# Fitting an antibody Fv to a charged surface of a PadR domain

A site rich in charged side chains poses an awkward problem: each polar group that a binder buries gives up water and needs a suitable partner in exchange. This site, on the transcription regulator PadR N-terminal domain-containing protein from Gemmatimonadota, mixes acids and arginines with hydrophobic residues across helices, strands and loops.

Target sequence: MSNTSFLAGTLELIVLQLLRAEPTNGYDLTLRIQAISNDVLNVNAGSLYPALYRLEQRGLLRATWEKSESGRRTKVYSVTTAGRSHLSEQLESWERFSGAVAAILRVT

Starting Fv: VH: QVQLVQSGAEVKKPGASVKVSCKASGYKFTGYYTHWVRQAPGQGLEWMGYIIAADGNTKYNEKFRGKATMTSDTSASTAYMELSSLRSDDTAVYYCARRSLPYVGLAYWGQGTTVTVSS VL: DIVMTQSPSTLSASVGDRVTITCKASQDIEDWLAWYQQKPGKAPKLLISDASTLVSGVPSRFSGSGSGTEFTLTISSLQPDDFATYFCQQLPNRSLTFGQGTKLEIK

All complexes here are computed models, and the binding outcomes are predictions drawn from them, not measurements. Numbering is sequential along each chain. Binder residues carry VH or VL, and residues without a chain label belong to the target. The starting Fv is the first running best.

## VH T to I at position 30 and Y to I at position 32

This pair of replacements is expected to weaken binding greatly. In the starting CDR-H1, VH T30 grazes target A35 and VH Y32 rests against I36. The variant cannot be placed reliably on the target, so its new contacts are unknown, and neither replacement can be blamed alone.

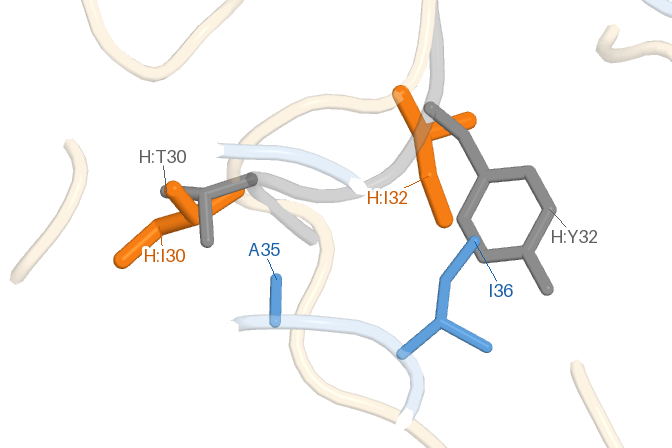
VH T to I at position 30 and Y to I at position 32, overlaid on the earlier pose near A35 and I36, with old side chains gray, new ones orange and target residues blue. Dashes in these pictures mark polar contacts in a single prediction; the text counts only contacts that most of the models share.

## VH D to S at position 55

Carrying this replacement, the binder is predicted to bind better than the running best. VH D55 in CDR-H2 holds a negative charge close to target D28, whereas serine hydrogen-bonds to that acid. VH N57 also gains a hydrogen bond to D28, and VH Y33 and VH I52 settle against R32, although VH R99 loses its bond to the A21 backbone. Relief of charge repulsion is the likely explanation. This variant becomes the running best.

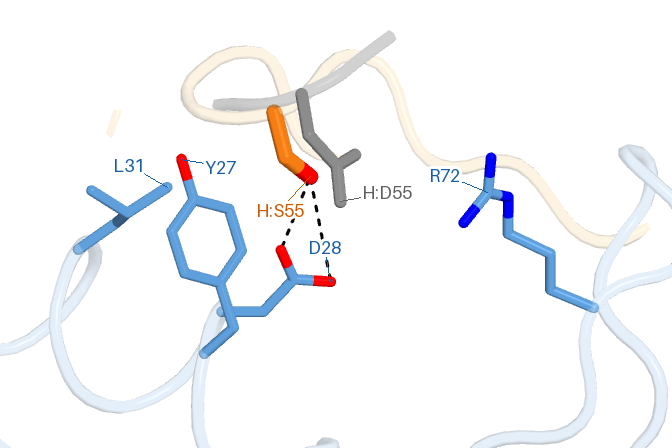
VH D to S at position 55, with target Y27, D28, L31 and R72.

## VH K to L at position 28 and Y to V at position 32

Modelled binding after these replacements is worse than that of the running best. VH K28 lies along A35 and N38 and hydrogen-bonds to the latter, while leucine meets I36 instead. Valine gives up the contact that VH Y32 makes with I36, perhaps because it is too short. Gains elsewhere, including a salt bridge from VL E30 to R62, apparently do not compensate.

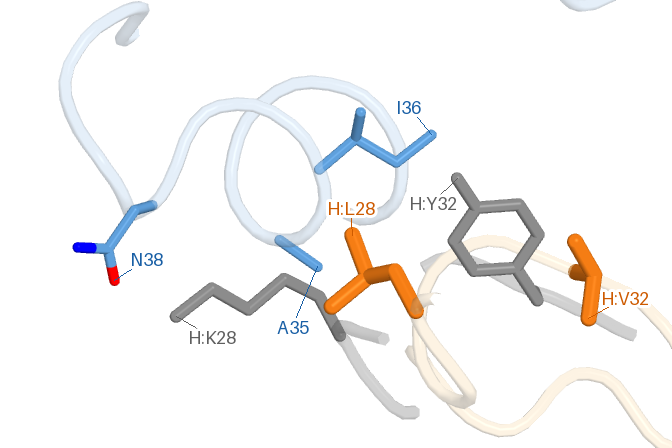
VH K to L at position 28 and Y to V at position 32, with target A35, I36 and N38.

## VH G to Y at position 31

This replacement is expected to weaken binding sharply. The backbone of VH G31 hydrogen-bonds to R32. Tyrosine loses that bond and leans on I36, while VH Y32 loses I36 and VH I52 loses R32. The added ring seems to disturb the seating of its neighbours.

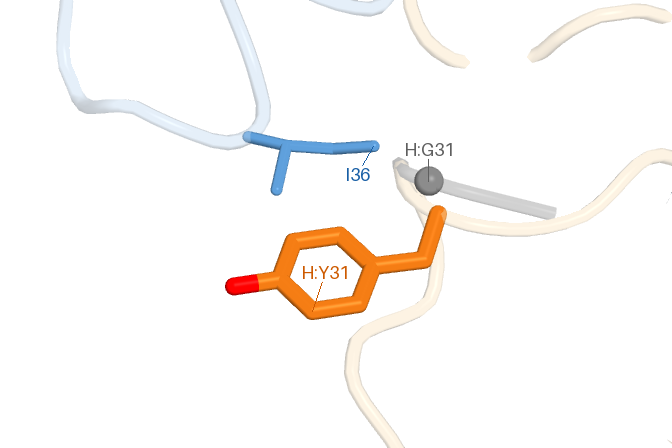
VH G to Y at position 31 near target I36, with the old binder overlaid on the new pose.

## VH S to R at position 55

With arginine here, the binder is impaired in predicted binding relative to the running best. The serine hydrogen bond to D28 becomes a salt bridge, and the long side chain reaches Y27 and L31. However, VH Y33 loses its hydrogen bond to T24 and its contact with R32. A complementary charge may not be worth the rearrangement needed to fit it.

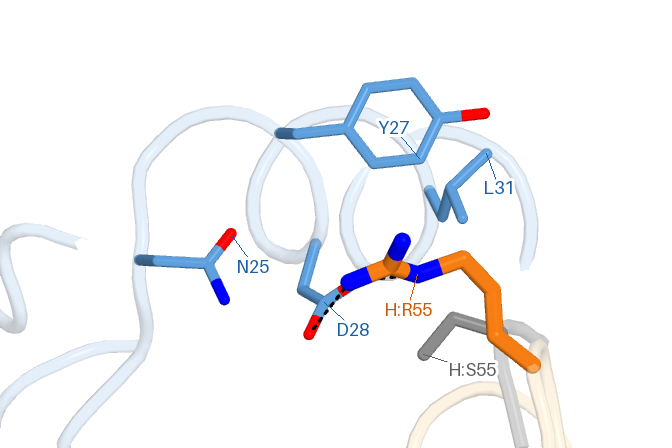
VH S to R at position 55, with target N25, Y27, D28 and L31.

## VL N to E at position 93

Computed binding after this replacement is on par with that of the running best, which is kept. VL N93 in CDR-L3 only skims P23, R62 and S78. Glutamate finds no lasting partner, even with R62 nearby, which suggests a peripheral position.

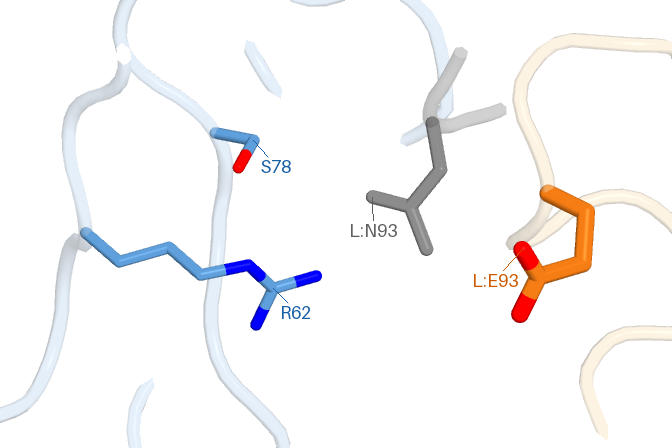
VL N to E at position 93, with target R62 and S78.

## VH T to I at position 58 and VL R to T at position 94

Together these replacements are expected to improve binding. In the running best, VL R94 makes only glancing contact with E66, whereas threonine sits against this strand residue and hydrogen-bonds to it. VH position 58 merely brushes E69 before and after. Elsewhere, VH Y33 shifts its hydrogen bond from T24 to D28, and VH S55 gains contact with Y27. The contacts point toward VL T94, but no variant isolates it. Both replacements are carried forward.

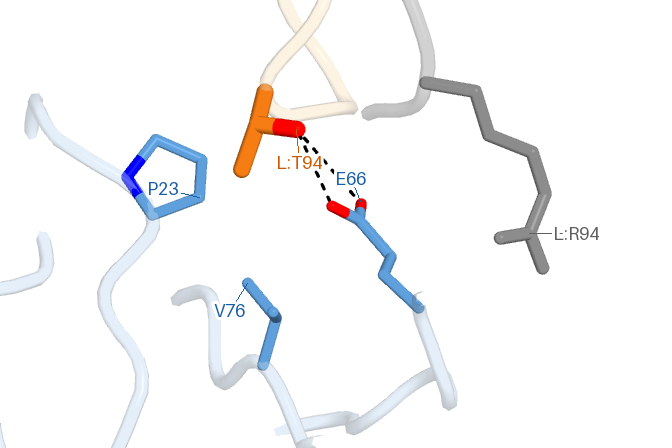
VL R to T at position 94 near target P23, E66 and V76, with the old binder overlaid on the new pose.

## VH Y to Q at position 33

Carrying glutamine here, the binder is predicted to be severely impaired relative to the running best. VH Y33 in CDR-H1 lies over E22 and T24 and hydrogen-bonds to D28. The variant yields no trustworthy pose. Glutamine can form hydrogen bonds, but presumably cannot supply the broad, rigid surface of the ring.

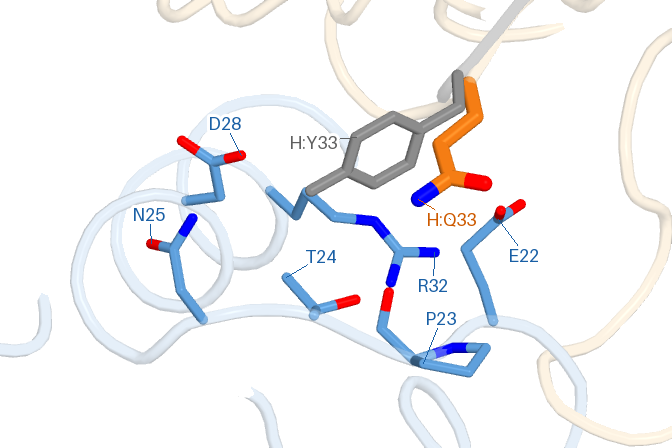
VH Y to Q at position 33, overlaid on the earlier pose with target E22, P23, T24, N25, D28 and R32.

## VH K to T at position 28

Predicted binding after this replacement is about level with that of the running best. Lysine touches A35, I36 and N38 and hydrogen-bonds to N38, while threonine keeps only A35. The extra lysine contacts therefore appear to be worth little. The running best retains VH K28.

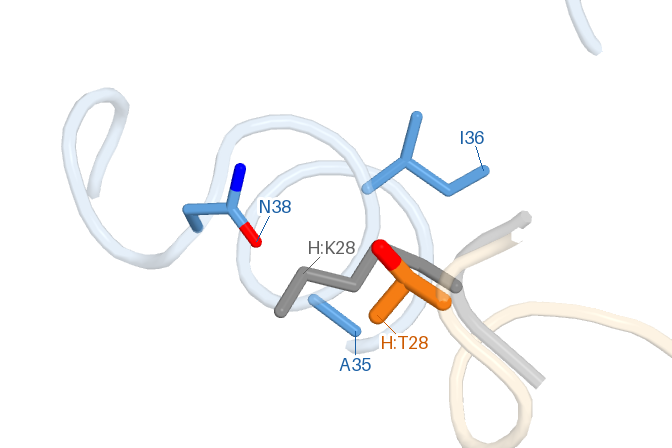
VH K to T at position 28, with target A35, I36 and N38.

## VH R to W at position 99 and S to F at position 100

These CDR-H3 replacements are expected to weaken binding. VH R99 forms a salt bridge with E22 and a hydrogen bond to the A21 backbone. Tryptophan covers A21, E22 and P23 but makes neither polar interaction. VH S100 grazes A21, and phenylalanine finds no stable contact. Covering an acid while removing its counter-charge is a plausible cost, though the replacements are not tested separately.

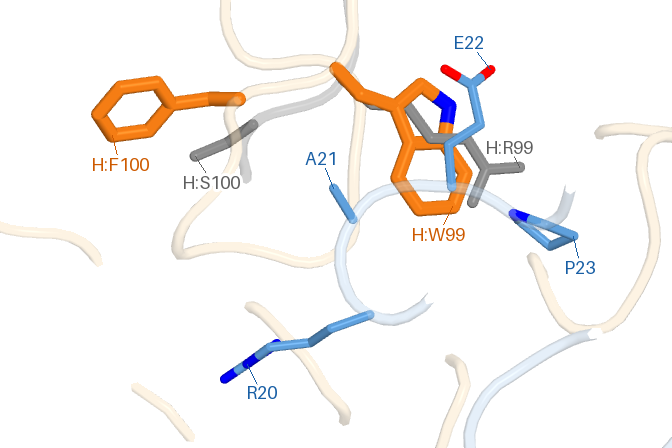
VH R to W at position 99 and S to F at position 100, with target R20, A21, E22 and P23.

## VH Y to V at position 33 and S to G at position 55

With this pair, the binder falls behind the running best in modelled binding. Valine keeps the tyrosine's contact with E22 but loses T24 and the hydrogen bond to D28. Glycine drops the serine's contacts with Y27 and D28 and only brushes L31. Taking hydrogen-bond partners away from D28 probably contributes.

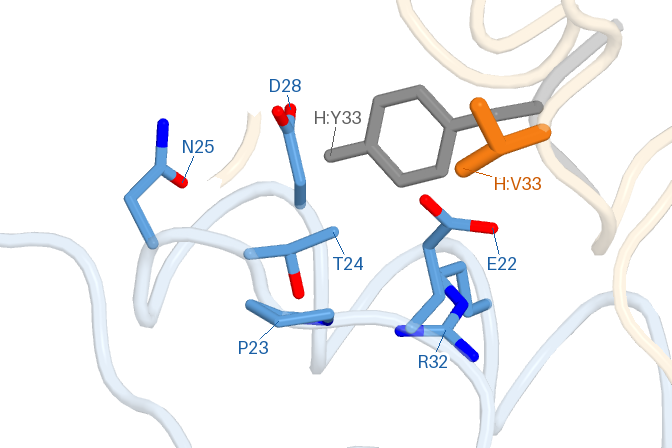
VH Y to V at position 33, with target E22, P23, T24, N25, D28 and R32.

## VH I to F at position 52

Computed binding after this replacement is better than that of the running best. VH I52 in CDR-H2 contacts only R32, while phenylalanine spreads across D28, L31 and R32. The flat ring likely suits the leucine and the hydrocarbon portions of its charged neighbours on this helix. VH K28 loses its hydrogen bond to N38, which already looks dispensable. This variant becomes the running best.

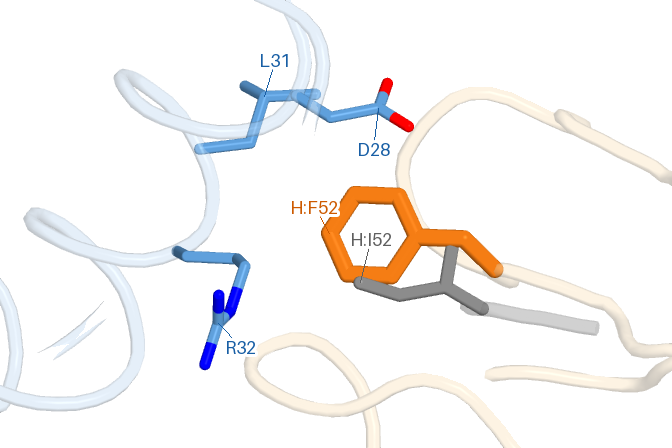
VH I to F at position 52, with target D28, L31 and R32.

## VH Y to I at position 32 and S to K at position 55

This combination is expected to weaken binding greatly. Isoleucine loses the tyrosine's contact with I36. Lysine lies against L31 without pairing with D28, giving up the serine's contacts with that acid and Y27. VH Y33 and VH F52 also lose interactions with D28, and VH G31 loses its backbone bond to R32, suggesting disruption across both loops.

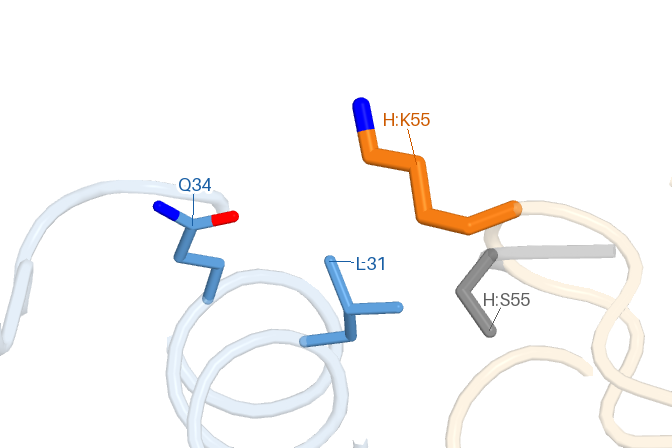
VH S to K at position 55 near target L31 and Q34, with the old binder overlaid on the new pose.

## VH H to S at position 35 and K to Y at position 59

Carrying these replacements, the binder is predicted to bind less well than the running best. VH H35 hydrogen-bonds to E22, which serine fails to engage. VH K59 forms a salt bridge with E66, whereas tyrosine only skims E66 and E69. The bridge from VL D50 to R84 also disappears. Any of these polar losses could contribute.

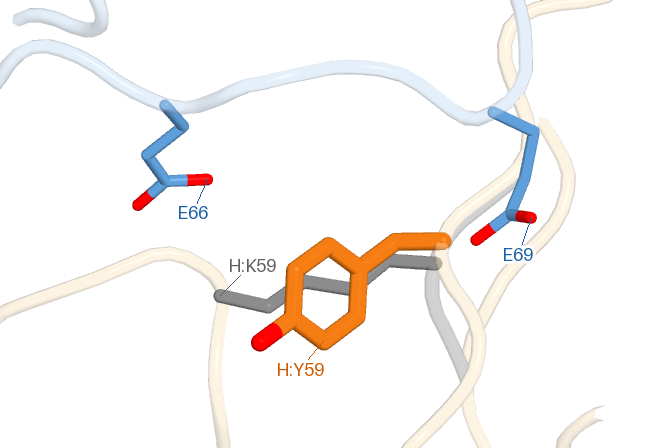
VH K to Y at position 59, with target E66 and E69.

## VH F to N at position 52

Modelled binding after this replacement is far worse than that of the running best. Asparagine hydrogen-bonds to D28 but forfeits the ring's packing across D28, L31 and R32. Together with the isoleucine comparison, this suggests that nonpolar coverage matters more here than another hydrogen bond.

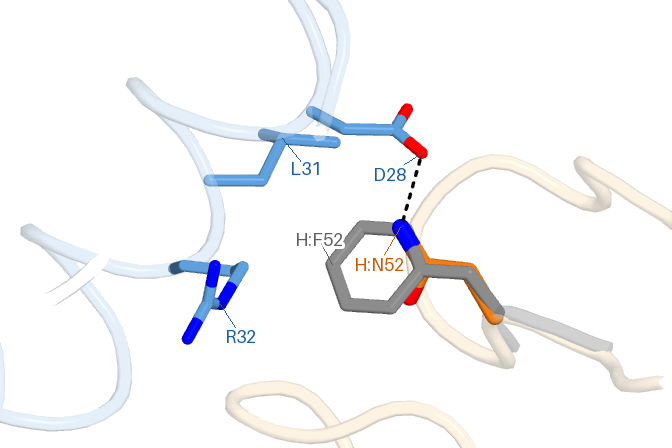
VH F to N at position 52, with target D28, L31 and R32.

## VH A to T at position 54

This replacement is expected to leave binding essentially as is. Alanine and threonine both rest against L31, and the loss of contact between VH Y33 and T24 carries no evident net cost. The running best keeps alanine.

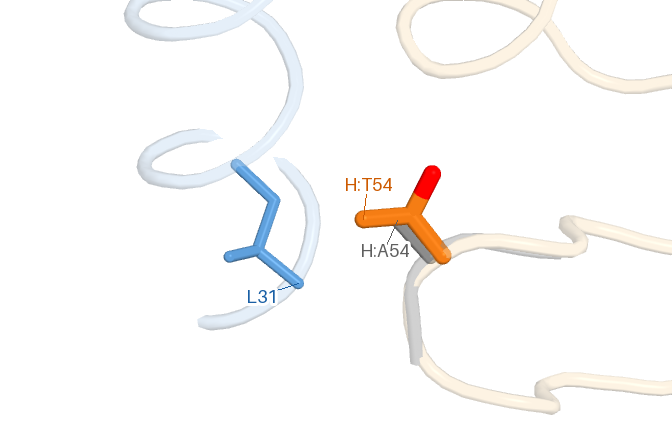
VH A to T at position 54, with target L31.

## The overall best design

The best design carries VH I to F at position 52, D to S at position 55 and T to I at position 58, plus VL R to T at position 94. It is predicted to bind far better than the start, and its interface is modelled with confidence.

Final Fv: VH: QVQLVQSGAEVKKPGASVKVSCKASGYKFTGYYTHWVRQAPGQGLEWMGYIFAASGNIKYNEKFRGKATMTSDTSASTAYMELSSLRSDDTAVYYCARRSLPYVGLAYWGQGTTVTVSS VL: DIVMTQSPSTLSASVGDRVTITCKASQDIEDWLAWYQQKPGKAPKLLISDASTLVSGVPSRFSGSGSGTEFTLTISSLQPDDFATYFCQQLPNTSLTFGQGTKLEIK

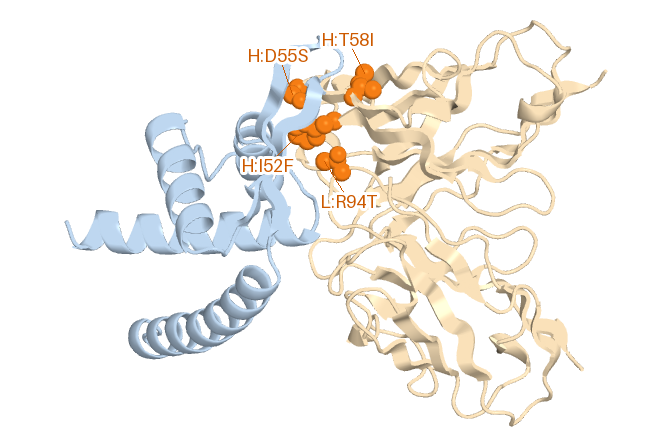
The whole final complex, with the target pale blue, the binder pale orange and side chains that differ from the start as orange spheres.

## What this target wants from a binder

The predictions favor a close fit to the helix bearing D28, L31 and R32: an aromatic ring at VH position 52, with neutral hydrogen-bond donors around D28 from VH Y33, VH S55 and VH N57. Alongside, they favor glycine at VH position 31 and probably VH Y32 against I36, although that tyrosine is only replaced in combination.

The best model also gives other charged residues partners. VH R99 and VH H35 engage E22, and VH K59 and VL T94 engage E66, with support from paired replacements only. Acidic VL E30, VL D31 and VL D50 meet the arginines R20, R62 and R84 but are untested. VH positions 28 and 54 and VL position 93 tolerate the single replacements tried.

The predictions disfavor either charge at VH position 55, a small polar residue at VH position 52, bulk at VH position 31 and loss of the VH Y33 ring. A new salt bridge or hydrogen bond appears to be a poor trade when it costs the surrounding packing.